Mutating a minibinder against a Myxococcota CBS domain protein

Target, a CBS domain-containing protein from Myxococcota: MSESSDTIAEIMSVDLVTVTEEQRLSHVRQLMSEHKIHHVPVVRDGACIGLISSTDLMRVNWGDLYSQTEAVTDALLDTVSIRDAMQEDLRVIHRDTSVVEAARLFADGMYHSLPVVDDDDRLVGMLTTTDLLRYLLRFAPGA

Starting binder, 86 residues: MSERERERARRRAERRFARLTPRQRRRAGERALRDLGIAPDDLAEIPSISVLLVGPDEPIVVVRLRTKDGKLYLAAYSLANVERER

In silico complex, binder last:
């Protein structure tokens, strides 16, 4: 009973990795690699204005190039602004949403992570399928 | 390589790129569509191109495509190969 009333605020990721639209798209790639994440929120004045996925960064054809170094990759990415690369049609989820309701939203397979916002539409966290799985495991018998 | 040498190389690449004919630019866009598997009818805008120099390497022509669903794609080709297309 009490577990079904838990909110996503209690399980979400709060040590956020974010970028602003003035930063370089290559920096997003580096953050994804360094932190082993696949989505990075774009923020302006505390609000989430967009989201960049690892899929967004993979829409590159190397044509007739012989070398695909990180330097060449990052230089190519930096020809595109974060503003131009980000997904602006966002689904967000409120921090007071129950874990059960959030799980239903993720169960359709449409989302693997969502930005979490408060009443002022400020970005306060990210909810991932990993967060939901960790929550489920708190109630699993044994190891 | 000194900063002055790097700047001269960048200016040379930019001059070479500026001399590309409309036909060479159009062919780069058409190649990018084929290589990316994008139908021309799916484009939201005419392909744009630019030039990029990375270290001592041959300059790269970057073709940028945006589809009607808002997704952005890049294709990259050596400037020398684009110049050879007539």
């Amino acid at each position: 009973m009490s577990e079904s009333s838990d909110t996503i605020a209690e399980i979400m990721s709060v040590d956020l990795v974010t970028v602003t639209e003035e930063q370089r798209l290559s920096h997003v790639r580096q953050l994804m690699s360094e932190h082993k994440i696949h989505h990075v929120p774009v923020v302006r004045d505390g609000a989430c204005i967009g989201l960049i996925s690892s899929t967004d960064l993979m829409r590159v054809n190397w044509g007739d190039l012989y070398s695909q170094t990180e330097a060449v990759t990052d230089a190519l990415l930096d020809t595109v602004s974060i503003r131009d690369a980000m997904q602006e049609d966002l689904r967000v989820i409120h921090r007071d949403t129950s874990v059960v309701e959030a799980a239903r939203l993720f169960a359709d397979g449409m989302y693997h992570s969502l930005p979490v916002v408060d009443d002022d539409d400020r970005l306060v966290g990210m909810l991932t399928t990993t967060d939901l799985l960790r929550y489920l495991l708190r109630f699993a018998p044994g190891a | 390589m000194s900063e002055r040498e790097r700047e001269r190389a960048r200016r040379r690449a930019e001059r070479r790129f500026a001399r590309l004919t409309p036909r060479q630019r159009r062919r780069a866009g058409e190649r990018a569509l084929r290589d990316l598997g994008i139908a021309p009818d799916d484009l939201a805008e005419i392909p744009s191109i630019s030039v990029l120099l990375v270290g001592p390497d041959e300059p790269i022509v970057v073709v940028r495509l945006r589809t009607k669903d808002g997704k952005l794609y890049l294709a990259a080709y050596s400037l020398a190969n684009v110049e050879r297309e007539r």

The site combines a target loop, Arg59 to Leu65, with a mostly hydrophobic surface that includes target Val72, Leu76 and Val80. The binder's third strand pairs with the loop through backbone hydrogen bonds, while its other strands and nearby helices add side-chain contacts.

Every structure here, and every gain, loss or lack of change, is a computational estimate, not a measurement. All mutations are in the binder. Each variant is built on and compared with the baseline, the best design so far.

1. What does p.Val62Ser + p.Leu74Trp do to the starting design? Prediction: affinity rises. On the third strand, Leu74 touches target Val60 and Val80. Tryptophan keeps these contacts and the strand pairing, reaches target Leu25, Leu76 and Leu77, and hydrogen-bonds to target Thr79 and the Leu76 backbone. On the second strand, Ser62 largely gives up valine's contact with target Leu76. The large indole probably fills the hydrophobic surface better, perhaps in room the serine leaves. Both mutations enter the baseline.

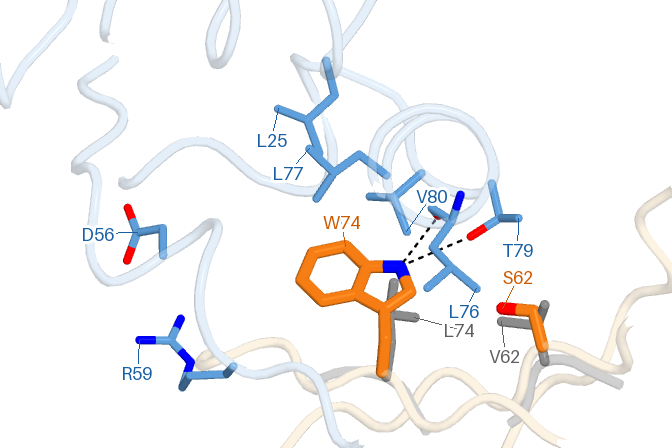
Binder p.Leu74Trp and p.Val62Ser near target Leu25, Leu76, Leu77, Thr79 and Val80, with old side chains gray, new ones orange and target residues blue. Throughout, dashed lines are the polar contacts of just the one model drawn; the text follows the consensus of the predictions, so the two can differ.

2. How does p.Ser50Asn + p.Trp74Met compare? Prediction: binding weakens. Methionine still meets target Val60, Leu76 and Val80, but loses target Leu25, Leu77 and the indole's hydrogen bonds. Binder position 50, on the first strand, only grazes the target to begin with, so the missing ring is the likelier cause.

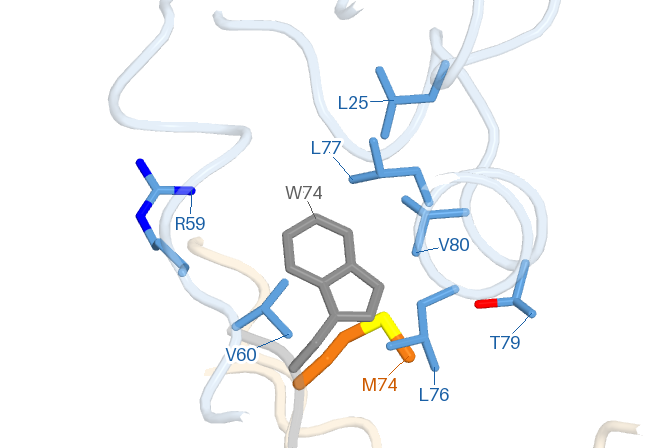
Binder p.Trp74Met with target Leu25, Val60, Leu76, Leu77 and Val80.

3. What follows from p.Tyr73Leu + p.Ala76His? Prediction: affinity falls sharply. In the baseline's third strand, Tyr73 lies against target Arg59, and Ala76 sits against target Leu65 and Leu76. The variant cannot be placed reliably on the target, so its contacts are unknown. Histidine may crowd a tight space, but the lost tyrosine could also matter.

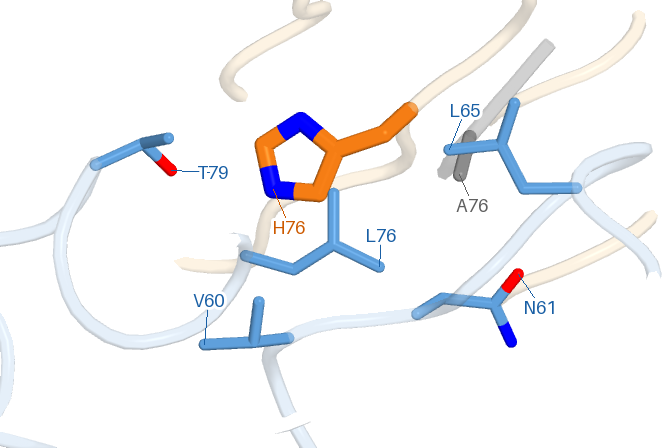
Binder p.Ala76His with target Asn61, Leu65 and Leu76.

4. What is the effect of p.Asp35Glu + p.Ile60Val? Prediction: the pair impairs binding. In the second helix, Glu35 loses the backbone hydrogen bond that Asp35 makes with target Asn61. On the second strand, the shorter Val60 keeps target Leu65 but no longer reaches target Val72. Either loss could be responsible.

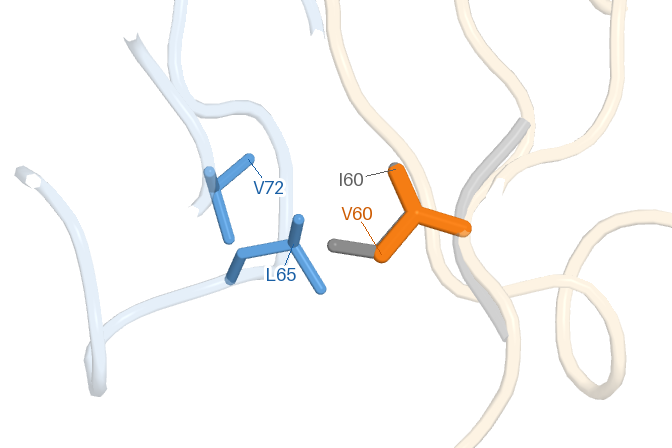
Binder p.Ile60Val with target Leu65 and Val72.

5. Where does p.Ala75Val + p.Ala76Ser lead? Prediction: affinity drops steeply. Val75, like alanine, only brushes the target loop. Ser76 adds backbone hydrogen bonds to target Gly63 and Asp64, but puts a polar hydroxyl beside target Leu65 and Leu76. The binder's Asp35 also loses its bond to target Asn61, and its Ile60 loses target Val72, suggesting a shifted fit.

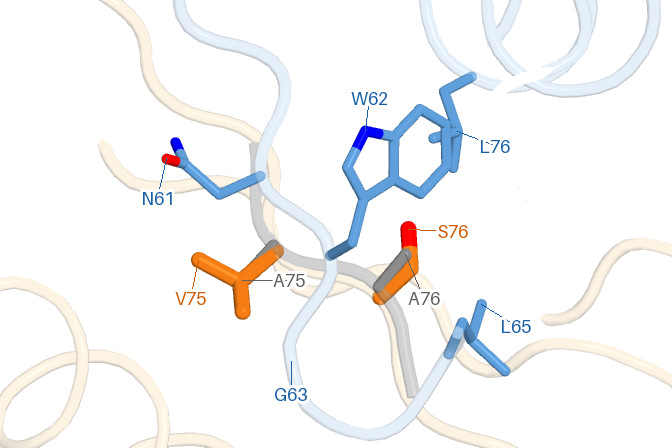
Binder p.Ala76Ser and p.Ala75Val with target Asn61, Gly63, Leu65 and Leu76.

6. How does p.Ser62Thr + p.Tyr73Arg fare? Prediction: binding is far weaker. Thr62 regains contact with target Leu76, but Arg73 brings a positive charge next to target Arg59, and binder Trp74 loses target Leu25. Charge repulsion may contribute, as may removing an aromatic ring that suits an arginine neighbour.

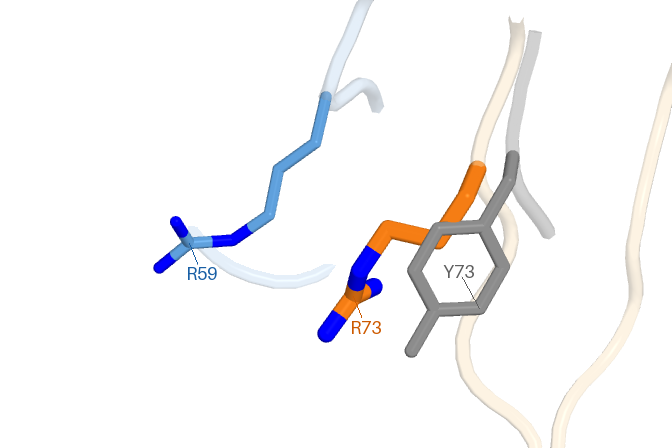
Binder p.Tyr73Arg with target Arg59.

7. What happens with p.Lys71Glu + p.Ser78Gly? Prediction: affinity falls. At the start of the third strand, Glu71 adds a salt bridge to target Arg59, which lysine only rests against. At the other end, Gly78 keeps the backbone hydrogen bond to target Asp64. These contacts do not explain the decline, though glycine may loosen the strand.

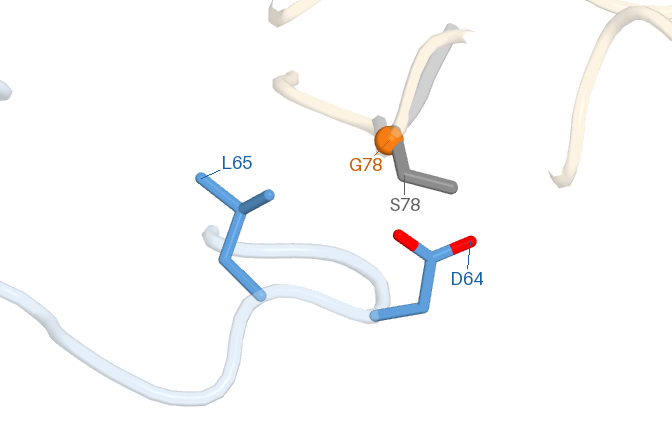
Binder p.Ser78Gly with target Asp64 and Leu65.

8. What comes of p.Arg31Gln + p.Asn81Tyr? Prediction: affinity is essentially unchanged. Gln31, in the second helix, gives up arginine's salt bridge to target Asp64. Tyr81, in the third helix, touches that aspartate without asparagine's hydrogen bond. Binder Ser78 gains a bond to it, which may compensate. The baseline stays.

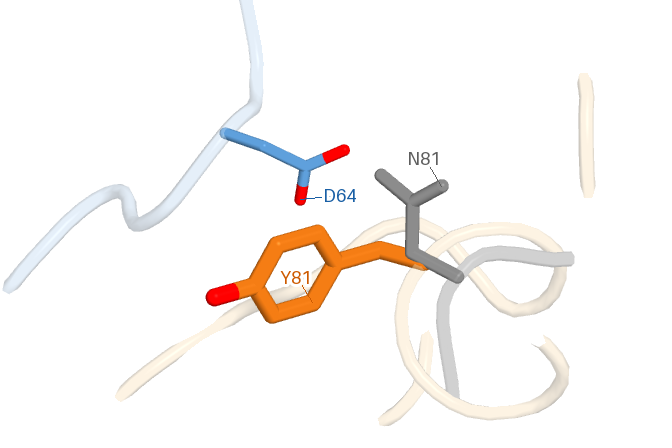
Binder p.Asn81Tyr with target Asp64.

9. What does p.Arg66His + p.Ala75Gln do? Prediction: the pair severely impairs binding. On the second strand, Arg66 hydrogen-bonds to the backbone of target Asp84, a link the shorter histidine loses. Gln75 gains contact with target Asn61, but binder Asp35 loses its bond there, and binder Leu72 loses its hold on target Arg59 and Val80. The disturbance thus extends beyond the mutated residues.

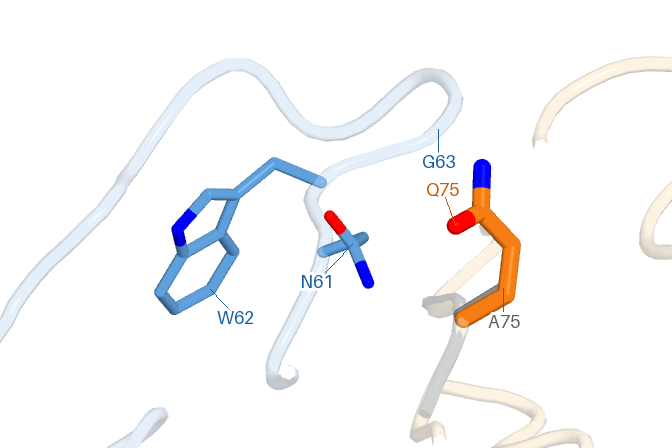
Binder p.Ala75Gln with target Asn61, Trp62 and Gly63.

10. How does p.Leu36Ile + p.Arg66Asn compare? Prediction: affinity declines. Ile36, in the second helix, touches target Asn61 just as leucine does. Asn66 makes no lasting contact with the target, again suggesting that arginine's reach to the target Asp84 backbone is useful.

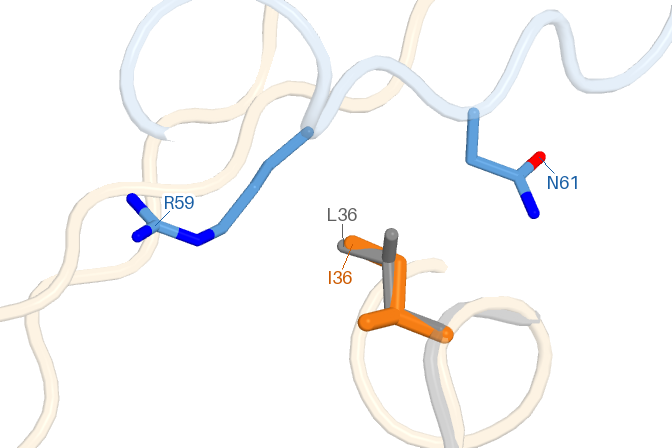
Binder p.Leu36Ile with target Arg59 and Asn61.

11. What is the result of p.Tyr73Asp + p.Asn81Asp? Prediction: there is a large fall in affinity. Asp73 forms a salt bridge with target Arg59, but Asp81 replaces a hydrogen bond to target Asp64 with a likely repulsion. Binder Trp74 also loses target Leu25 and its bond to the target Leu76 backbone. Since variants with either charge at binder position 73 do poorly, the tyrosine ring may matter more than charge.

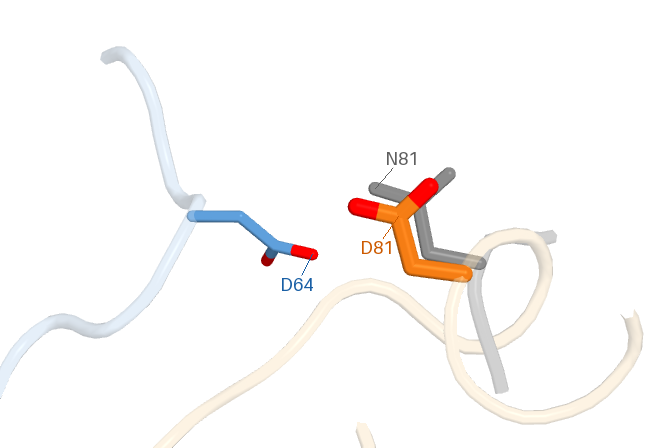
Binder p.Asn81Asp with target Asp64.

12. Where does p.Leu72Ile + p.Asn81Ser lead? Prediction: the pair improves binding. On the third strand, Ile72 keeps target Val80 but loses leucine's contact with target Ala85 and its backbone bond to target Arg59. Ser81 still hydrogen-bonds to target Asp64, binder Ser78 adds a bond to it, and binder Ala76 pairs with target Gly63. Those additions also appear in variant 8 without a predicted gain, so they are not the whole explanation. Both mutations join the baseline.

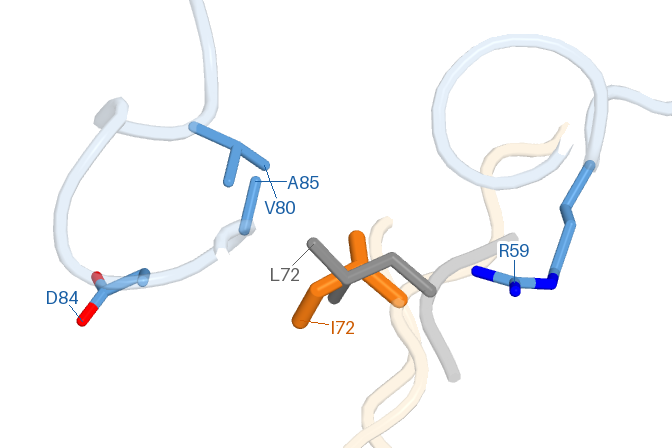
Binder p.Leu72Ile with target Arg59, Val80 and Ala85.

13. What does p.Val54Ile + p.Trp74Ala do to this new baseline? Prediction: affinity falls a long way. Ile54, in a binder loop, adds target Ala75 to valine's contacts with target Ala71 and Val72. Ala74 retains the strand pairing but none of the indole's contacts, probably leaving the hydrophobic surface poorly covered.

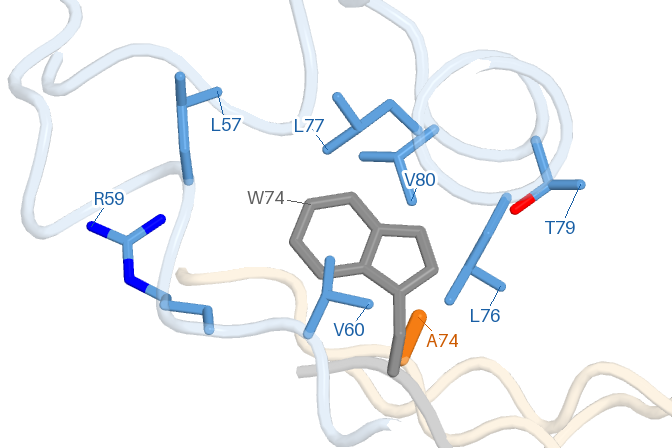
Binder p.Trp74Ala with target Val60, Leu76, Leu77 and Val80.

14. How does p.Arg66Met + p.Tyr77Leu fare? Prediction: binding weakens greatly. Methionine is long but cannot donate arginine's hydrogen bond to the target Asp84 backbone. On the third strand, Tyr77 lies against target Gly63, whereas leucine only skims the loop. A flat ring may fit best over a glycine, though both losses could count.

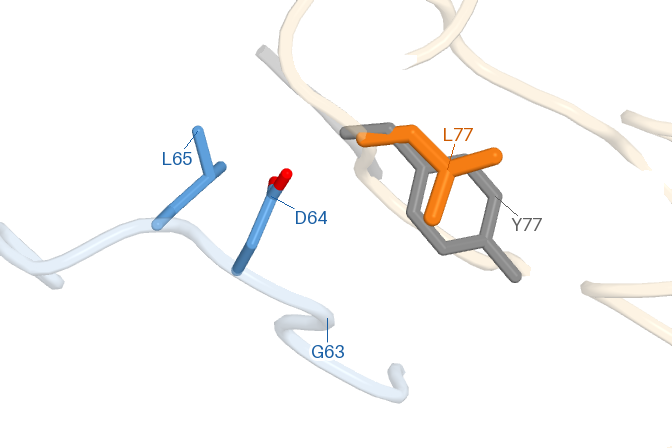
Binder p.Tyr77Leu with target Gly63, Asp64 and Leu65.

15. What follows from p.Lys71Phe + p.Trp74Tyr? Prediction: affinity is much lower. Phe71 touches target Arg59, as lysine does. Tyr74 keeps target Val60 and Val80 but misses target Leu25, Leu76 and Leu77, along with the indole's hydrogen bonds. Being aromatic appears insufficient here without tryptophan's size and shape.

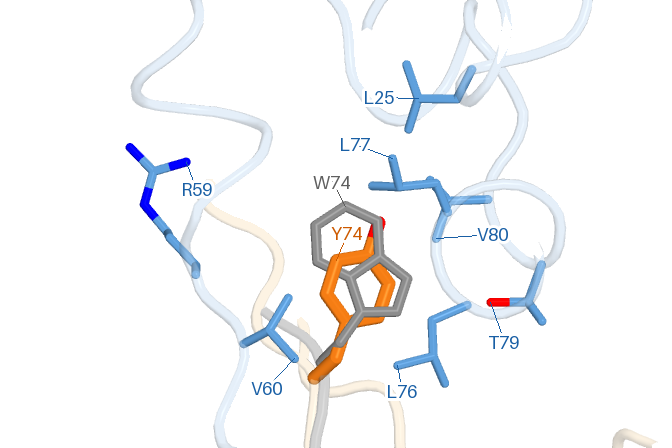
Binder p.Trp74Tyr with target Leu25, Val60, Leu76, Leu77 and Val80.

16. What is the effect of p.Tyr77Glu + p.Ser78Val? Prediction: the pair strongly impairs binding. Glu77 loses tyrosine's contact with target Gly63, and Val78 loses serine's backbone and side-chain bonds to target Asp64. Both only graze target Leu65, so this end of the strand seems to lose its grip on the loop.

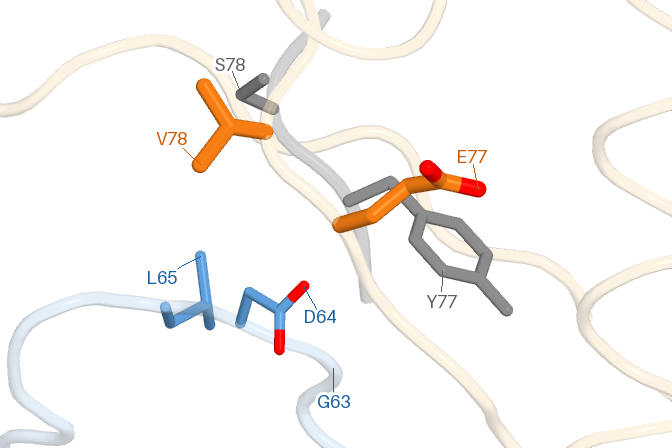
Binder p.Ser78Val and p.Tyr77Glu with target Gly63, Asp64 and Leu65.

17. What happens with p.Ala75Gly + p.Ala76Val? Prediction: affinity drops sharply. Gly75, like alanine, hardly meets the target. Val76 adds contacts with target Val60 and Trp62, but binder Trp74 loses target Leu25 and its bond to the target Leu76 backbone, and binder Leu52 loses target Thr79. Extra bulk may disturb the neighbouring fit, or glycine may destabilize the strand.

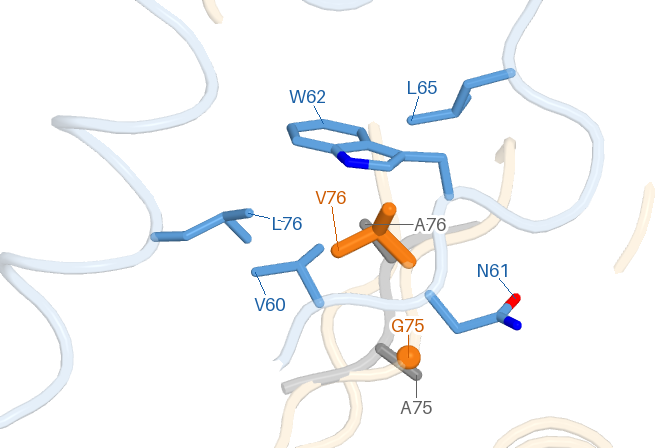
Binder p.Ala76Val and p.Ala75Gly with target Val60, Trp62, Leu65 and Leu76.

The best design is variant 12, carrying p.Val62Ser + p.Leu72Ile + p.Leu74Trp + p.Asn81Ser. It is predicted to bind far better than the start, with a confidently modelled interface.

Final binder: MSERERERARRRAERRFARLTPRQRRRAGERALRDLGIAPDDLAEIPSISVLLVGPDEPIVSVRLRTKDGKIYWAAYSLASVERER

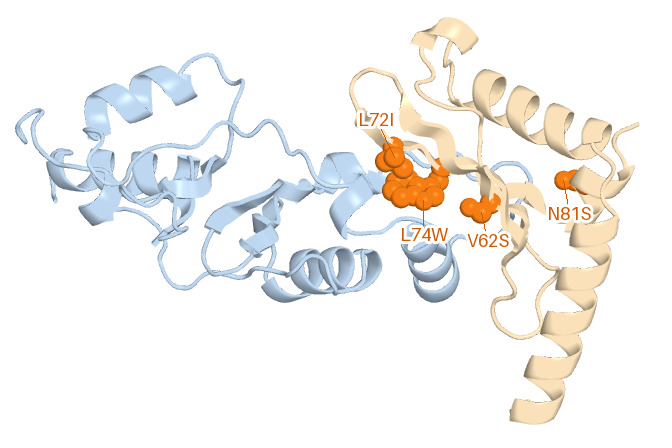
The final complex, with the target pale blue, the binder pale orange and side chains that differ from the start as orange spheres.

What does this target want? Mutations come in pairs, so single-position preferences are inferences. The predictions favor a binder strand paired with target Arg59, Asn61 and Gly63, with tryptophan at binder position 74 covering target Leu25, Val60, Leu76, Leu77 and Val80. Around it in the binder, they favor small alanines at 75 and 76, tyrosines at 73 and 77 against target Arg59 and Gly63, and serines at 78 and 81 bonding to target Asp64. Binder Arg66 supplies a long hydrogen-bond donor to the target Asp84 backbone, while binder Leu52, Val54, Ile60 and Ile72 extend the hydrophobic contact.

The predictions argue against shrinking binder Trp74, enlarging binder Ala76, putting glycine in the pairing strand or placing an acid beside target Asp64. They also discourage trading a well-fitted side chain for a salt bridge to target Arg59.